The surface covered by this minibinder was a stretch of helices and loops where exposed aromatic rings lay among charged side chains, many of them arginines. It belonged to a DUF934 domain-containing protein from Azonexaceae. Every structure and outcome here came from computational prediction, with nothing measured in a lab.

Target sequence, possibly one domain of the protein: MEPPMKRIIKNGTVVDDGWQILTASDFKPGLLAGKARRIILPLQSYLKHADAISNSVASVGALLEPDDDPASLLPHLGRLPLIAVNFPSFVDGRGYSIGRLLRSRYAFTGELRAVGDILRDQLYFLGRCGFNAFALREDQDPDAALGAFADYAWQPDTSGPFKAESSRRDG

Starting binder: MFKELKEIIDEMDKILKEYADNDEIKLDDYKEKTKKLIEKLKNIKFTSKKERRLIVMYQFKSSVLYFERIFRR

Modelled complex:
């Protein structure tokens, strides 16, 4: 029996996910021959194979870890369909800064995805950093988590100091 | 447990403010100190919504201040 399609939140809706994160050792150049393959490579693997990727028909994204330098992707931003940022732990907030840099400073226009230890509690603020896709931790229900974005719908000006505590009663 | 969590968050906030306010503090030094404190946070058990909210609010605030520091010049 095939495993069920992974479900993620993208642009405010729950969708089936066709992307697969690979390790450096799982990647083989032959994977670049197929248009149907949507793969995400660790940063260093992406950079190592960038020429082959640019000459291929495959859809290839890059995965950033908290210690990675997102500036390494600057030469590739125009071709990247997706950048995933790993949150290895809920308490590791370095990915918030990475996402903000990519979206706000580097003007990345593709899919910016939060992956790893992602809980409902993070979704609103990750969205404010510029993430538009969220692969939640396995024990989280993405349908139930959609409510996190509606919790702050009545704060049209949130560019100032953070005020999330005052906008909704927690439950 | 909430006390211990808040103490670590307060220390991280102090380190961020020092980095943001002092151009002579190197990015690598800031990153190393932050990484050490994140490792401490991984060892704290917390389950309450109040604790998760404290963490997330700090993380968002931190991303704004960090962003402003990097592009100040």
């Amino acid at each position: 029996m095939e495993p069920p399609m992974k479900r993620i939140i993208k642009n405010g809706t729950v969708v089936d996910d066709g992307w697969q994160i690979l390790t450096a050792s799982d990647f083989k150049p032959g994977l670049l021959a197929g248009k149907a393959r949507r793969i995400i490579l660790p940063l260093q693997s992406y950079l190592k194979h960038a020429d082959a990727i640019s000459n291929s028909v495959a859809s290839v994204g890059a995965l950033l870890e908290p210690d990675d330098d997102p500036a390494s992707l600057l030469p590739h931003l125009g071709r990247l369909p997706l950048i995933a940022v790993n949150f290895p732990s809920f308490v590791d907030g370095r990915g918030y800064s990475i996402g903000r840099l990519l979206r706000s400073r580097y003007a990345f226009t593709g899919e910016l995805r939060a992956v790893g230890d992602i809980l409902r509690d993070q979704l609103y603020f990750l969205g404010r950093c510029g993430f538009n896709a969220f692969a939640l931790r396995e024990d989280q229900d993405p349908d139930a988590a959609l409510g996190a974005f509606a919790d702050y719908a009545w704060q049209p000006d949130t560019s100032g100091p953070f005020k999330a505590e005052s906008s909704r009663r927690d439950g | 447990m909430f006390k211990e969590l808040k103490e670590i968050i307060d220390e991280m906030d102090k380190i961020l403010k020092e980095y943001a306010d002092n151009d002579e503090i190197k990015l690598d030094d800031y990153k190393e100190k932050t990484k050490k404190l994140i490792e401490k946070l991984k060892n704290i058990k917390f389950t309450s919504k109040k604790e998760r909210r404290l963490i997330v609010m700090y993380q968002f605030k931190s991303s704004v201040l960090y962003f402003e520091r990097i592009f100040r010049r």

The binder's third helix made most of the contacts, running from the target's Phe90 and Asp121, past Tyr96 and Phe125, to Arg100 and Arg105. Its second helix lay against the target loop around Val91. Each variant was made from, and compared with, the best design so far, called the baseline.

The binder change Tyr66→Leu was predicted to be tolerated, with no real gain or loss. The tyrosine had rested against the target's Ser97, which leucine only grazed, suggesting that this contact contributed little. The baseline kept its tyrosine.

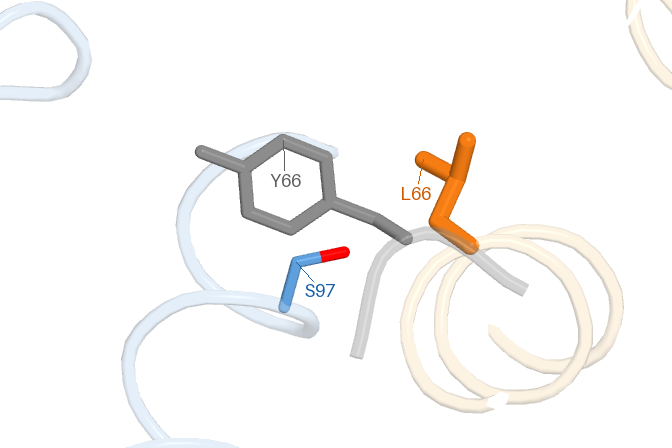
Tyr66→Leu beside the target's Ser97, with the old side chain in gray, the new one in orange and target residues in blue. Each close-up shows one of several predicted models, with close polar atoms joined by dashes; the description keeps to bonds found in a majority of the models.

Arg52→Tyr was expected to reduce affinity sharply. Arginine had lain against the target's Phe90 while forming a salt bridge with Asp121. Tyrosine reached Phe90 and Leu119 but could not pair with the acid, and the binder's Val56 and Gln59 also lost contacts with Phe90. The missing charge and the bulky ring may both have cost something.

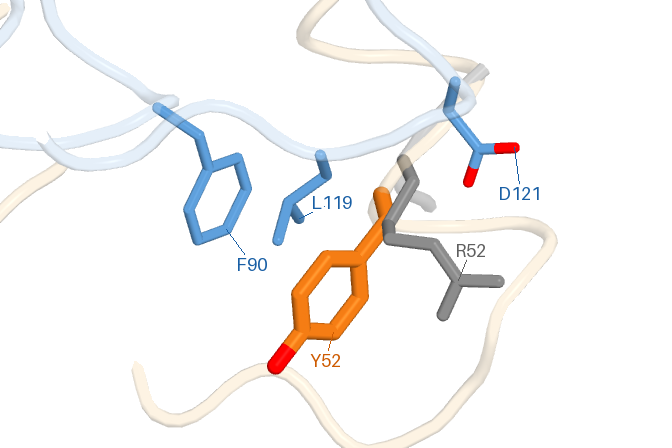
Arg52→Tyr with the target's Phe90, Leu119 and Asp121.

Leu41→Phe + Arg52→Gln + Phe67→Val was predicted to be severely damaging. Phe41 still met the target's Val91, but neutral Gln52 gave up the salt bridge to Asp121. The small Val67 touched the target's Ser97 and Arg100, falling short of Leu101, Ser104 and Arg105. The binder also moved on the surface, and no single change could be blamed.

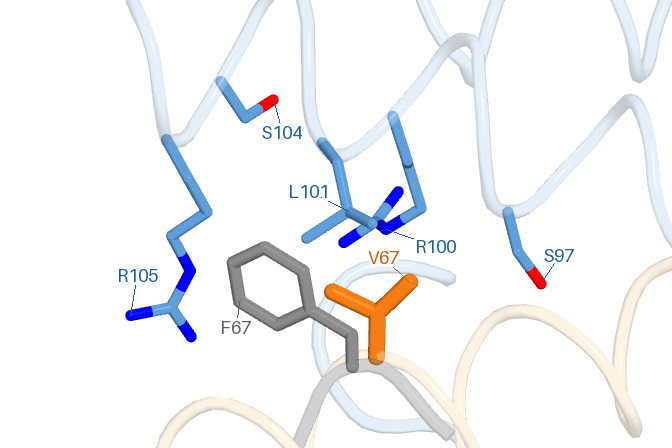
Phe67→Val with the target's Ser97, Arg100, Leu101, Ser104 and Arg105.

With Lys49→Asn + Arg52→Asn + Phe60→Val, affinity was expected to fall steeply. The binder could not be placed reliably, so there were no new contacts to read. Lys49 had made no consistent contact, which made the likelier causes the loss of Arg52's charge and of the ring that had covered the target's Phe125, Arg128 and Cys129.

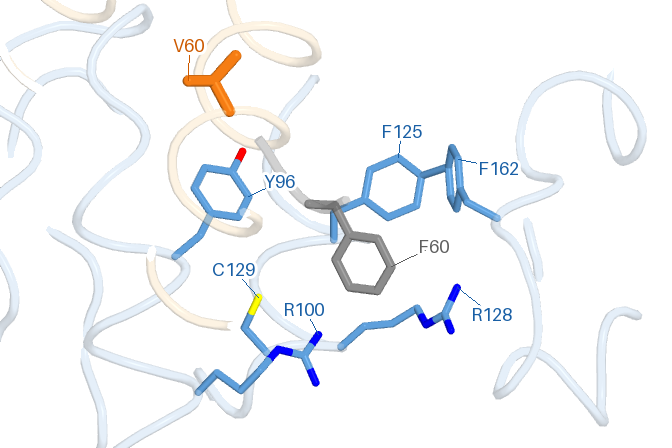
Phe60→Val, overlaid on the earlier design's pose, near the target's Phe125, Arg128 and Cys129.

Phe60→Arg alone was predicted to be highly damaging. Arginine kept contact with the target's Phe125 and hydrogen-bonded to the backbone of Asp157, but it left Cys129 and brought a positive charge close to Arg128. Repulsion, together with the loss of a flat aromatic face, probably outweighed the new bond.

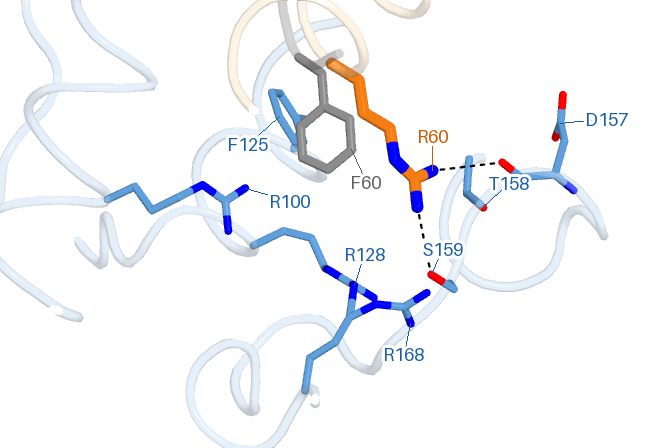
Phe60→Arg near the target's Phe125, Arg128 and Asp157.

Phe60→Tyr + Ser62→Leu + Phe67→Glu was expected to enhance affinity, and it became the baseline. Tyr60 preserved the ring's contacts with the target's Phe125, Arg128 and Cys129 and added a hydrogen bond to Arg128. Glu67 put a negative charge among the target's arginines, forming salt bridges with Arg100 and Arg105, while Leu62 merely brushed Ser97. The new polar interactions offered a plausible explanation, though this variant could not apportion the credit.

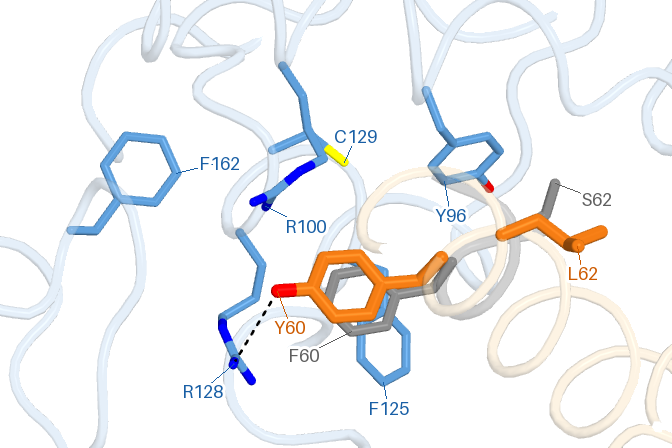
Phe60→Tyr and Ser62→Leu with the target's Tyr96, Arg100, Phe125, Arg128 and Cys129.

Phe71→Tyr was predicted to be advantageous and was carried into the baseline. In the loop after the binder's third helix, phenylalanine had leaned on the target's Leu101, Arg105 and Tyr106. Tyrosine stayed against Leu101 and hydrogen-bonded to the target's Asp69 and Tyr106, with a backbone bond to Arg105. Nearby, the binder's Arg73 gained a salt bridge to Asp69, although Glu67 lost its bridge to Arg105. The added hydroxyl seemed to anchor the binder's tail by giving the ring polar partners.

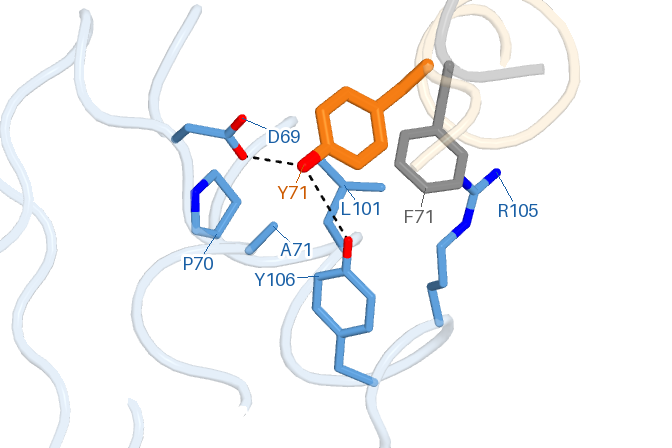
Phe71→Tyr with the target's Asp69, Leu101, Arg105 and Tyr106.

Asp21→Glu + Arg52→Val + Met57→Glu was predicted to be tolerated but brought no gain, so it was set aside. Position 21 was away from the interface, and Glu57 touched the target's Phe125 as methionine had. Val52 retained contact with the target's Phe90 and Asp121 without a salt bridge, but the binder's Lys49 now paired with Asp121. That handover may explain why losing Arg52 cost so much less here than in earlier variants, although the baseline had changed too.

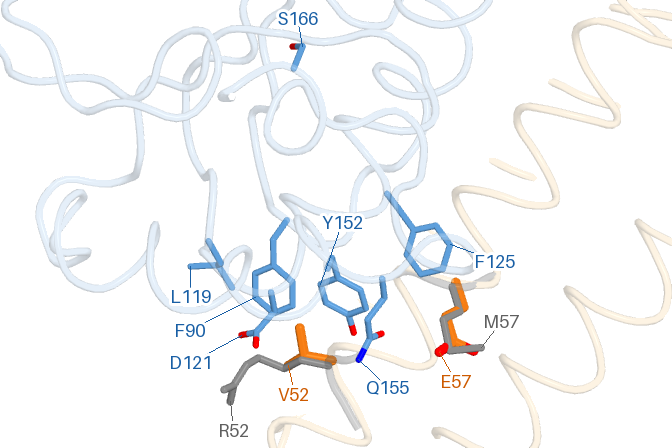
Arg52→Val and Met57→Glu with the target's Phe90, Asp121 and Phe125.

A large drop in affinity was expected for Lys42→Gln + Gln59→Phe + Val64→Pro. Gln42 settled against the target's Ser89 and Val91. Phe59 still met the target's Gly93 and Tyr96 but could not reproduce glutamine's hydrogen bonds to the backbone of Phe90 and Val91. Pro64 remained beside the target's Arg100, yet proline lacks the backbone NH that a helix relies on. A distorted helix or the bulky ring could have displaced the binder, which adopted a different position.

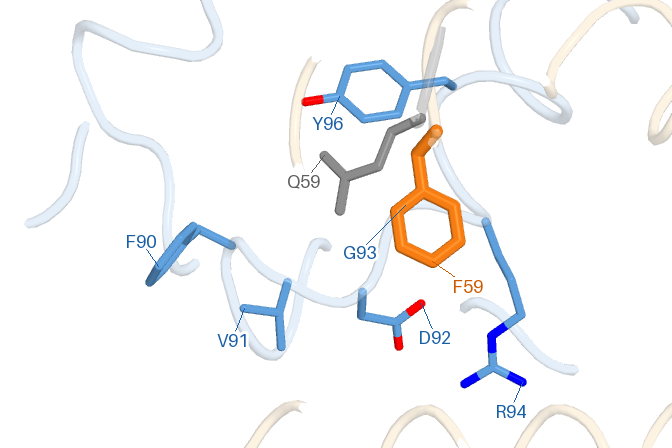
Gln59→Phe with the target's Phe90, Val91, Gly93 and Tyr96.

Lys49→Ser left the predicted affinity about the same and was not kept. Lysine had only skimmed the target's Asp121, whereas serine hydrogen-bonded to it. Meanwhile the binder's Arg53 lost its salt bridge to the target's Asp151, so gains and losses may have cancelled. Arg52 was still available to pair with Asp121.

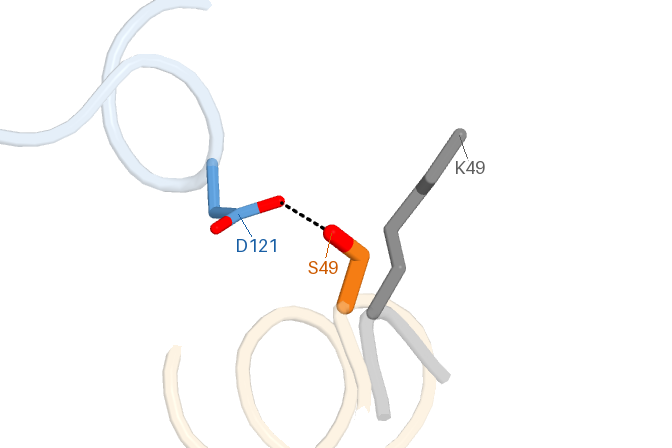
Lys49→Ser beside the target's Asp121.

Val56→Ala was predicted to be tolerated, leaving the baseline in place. Valine had nestled among the target's Phe90, Tyr96, Gln122 and Phe125, and alanine reached only Gln122 and Phe125. Trimming such a well-surrounded side chain might have been costly, and the contacts did not explain why it was not.

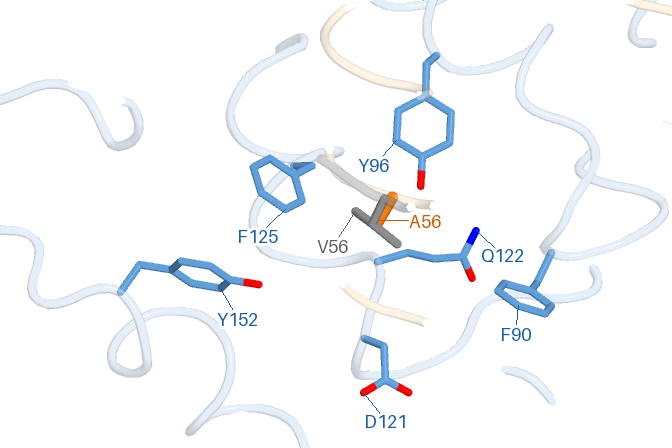
Val56→Ala among the target's Phe90, Tyr96, Gln122 and Phe125.

For Lys42→Val + Arg53→Tyr + Tyr60→Ile, the prediction was a heavy loss of affinity. Position 42 remained marginal. Tyr53 kept contact with the target's Tyr152 but lost arginine's salt bridge and hydrogen bond to Asp151. Ile60 met the target's Tyr96 and Phe125 while abandoning Arg128 and Cys129, and the binder sat differently. The result fitted a preference for an aromatic ring at position 60 without isolating it.

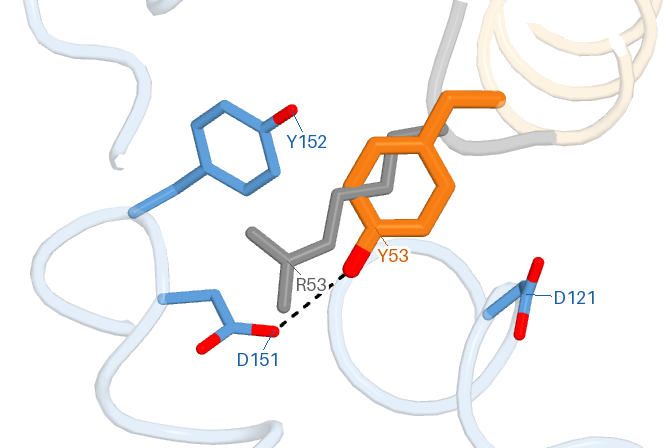
Arg53→Tyr with the target's Asp121, Asp151 and Tyr152.

Ile38→Tyr was expected to reduce affinity. On the binder's second helix, isoleucine had fitted against the target's Asp92 and Arg94. The larger tyrosine touched Gly93 and Arg94 instead, and the binder's Lys35 lost its salt bridge to the target's Asp67. The ring may have disturbed how this helix sat, and a new bridge from the binder's Glu68 to the target's Arg100 did not compensate.

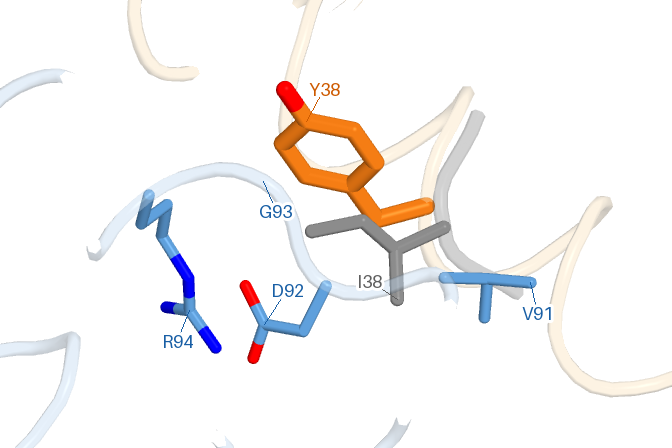
Ile38→Tyr with the target's Val91, Asp92, Gly93 and Arg94.

Leu54→Ala was predicted to be neutral and was not adopted. Neither side chain made lasting contact with the target, and alanine suits a helix well, so there was probably little to lose.

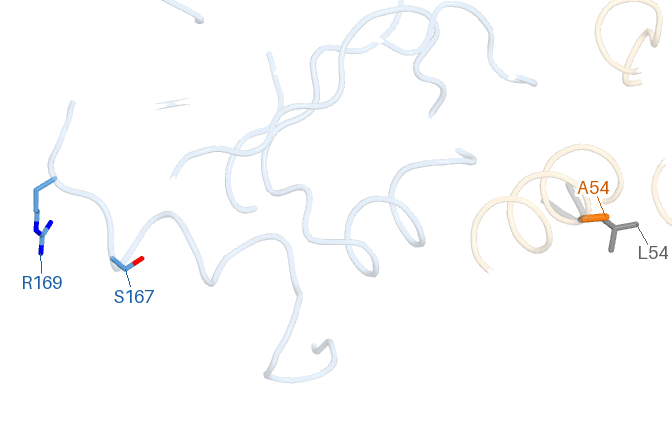
Leu54→Ala with the target's Ser167 and Arg169.

Glu67→Phe, which restored the starting residue, was predicted to be damaging. The ring still lay against the target's Arg100 and Leu101, but the salt bridge to Arg100 and the backbone hydrogen bond to Arg105 disappeared, and the binder shifted. This reversal isolated position 67: in this baseline, glutamate was favored, probably because it answered the target's positive charge.

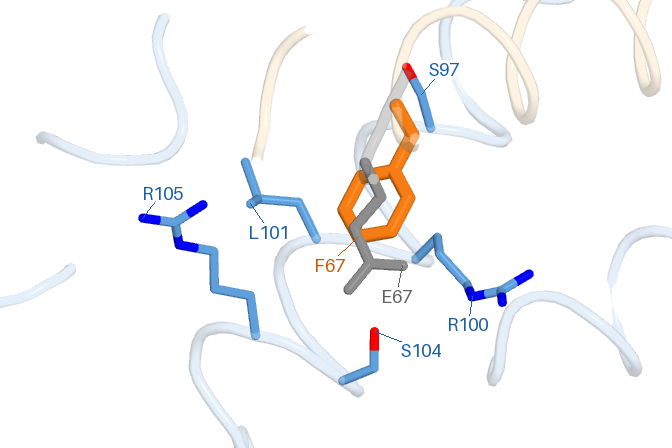
Glu67→Phe with the target's Ser97, Arg100, Leu101, Ser104 and Arg105.

Lower affinity was expected from Ile38→Leu + Lys61→Arg + Ser63→Gln. Leu38 traded the target's Arg94 for Val91, and position 61 stayed out of contact. Serine had sat against the target's Tyr96 and Ser97, while the longer Gln63 also reached Gly93 and Arg94 and hydrogen-bonded to Ser97. Yet the binder moved, losing its salt bridges to the target's Asp67 and Asp151. The extra local contacts may have come at the expense of the wider fit.

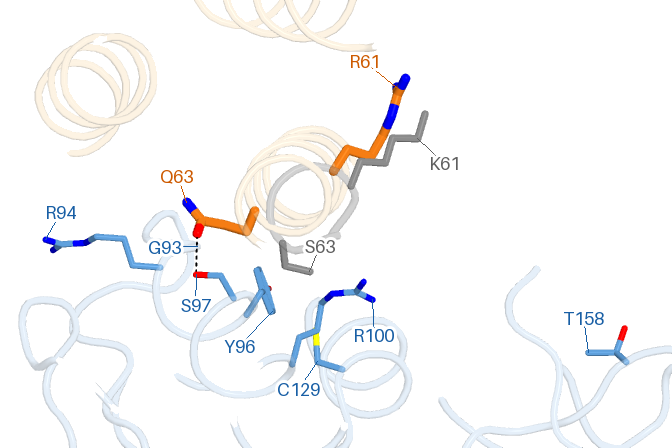
Ser63→Gln and Lys61→Arg with the target's Gly93, Arg94, Tyr96 and Ser97.

Lys42→Glu + Gln59→Asn + Lys61→Asn was predicted to be tolerated, without displacing the baseline. Positions 42 and 61 had little or no contact before or after. Asn59 stayed against the target's Gly93 and Tyr96 but lost the hydrogen bonds to the backbone of Phe90 and Val91, both of which the binder's Ile55 now touched. Those bonds therefore looked dispensable, and their loss alone was unlikely to explain the earlier Phe59 variant's decline.

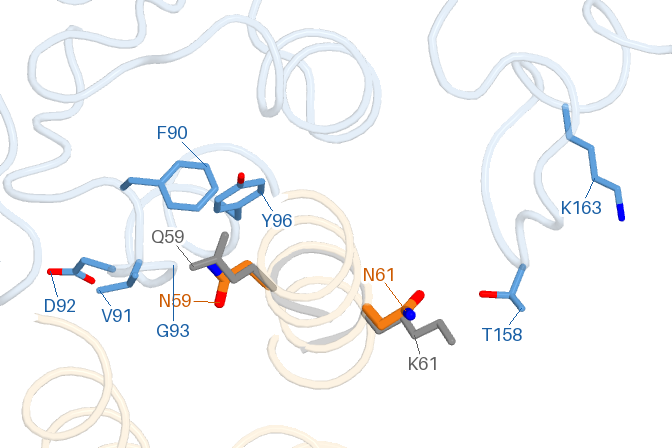
Gln59→Asn and Lys61→Asn with the target's Phe90, Val91, Gly93 and Tyr96.

The best design overall carried Phe60→Tyr + Ser62→Leu + Phe67→Glu + Phe71→Tyr. It was expected to bind much better than the starting design, with a confidently predicted interface.

Final binder: MFKELKEIIDEMDKILKEYADNDEIKLDDYKEKTKKLIEKLKNIKFTSKKERRLIVMYQYKLSVLYEERIYRR

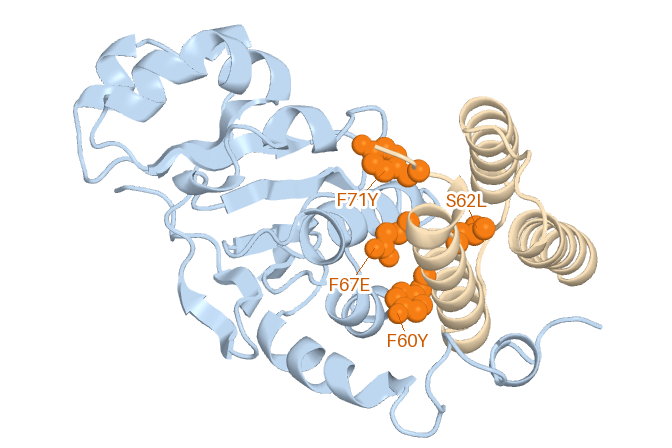
The final complex, with the target in pale blue, the binder in pale orange and side chains that differ from the start as orange spheres.

The predictions favored a binder whose third helix and tail combined close packing with well-placed polar groups. They supported an aromatic ring at position 60 over the target's Phe125, Arg128 and Cys129, glutamate at 67 beside the target's Arg100, and tyrosine at 71 reaching the target's Asp69 and Tyr106. The last two had the support of single changes. At the other end of the helix, they favored a positive partner for the target's Asp121, usually the binder's Arg52, and were consistent with keeping Arg53 near the target's Asp151.

Compact side chains looked safest at binder positions 38, 56 and 63, as did an amide at 59, while 42, 49, 54, 61 and 66 allowed some latitude. The predictions argued against a positive charge at 60 and against tyrosine at 38 or 52. Less directly, they also discouraged small aliphatic residues at 60 and proline within the third helix.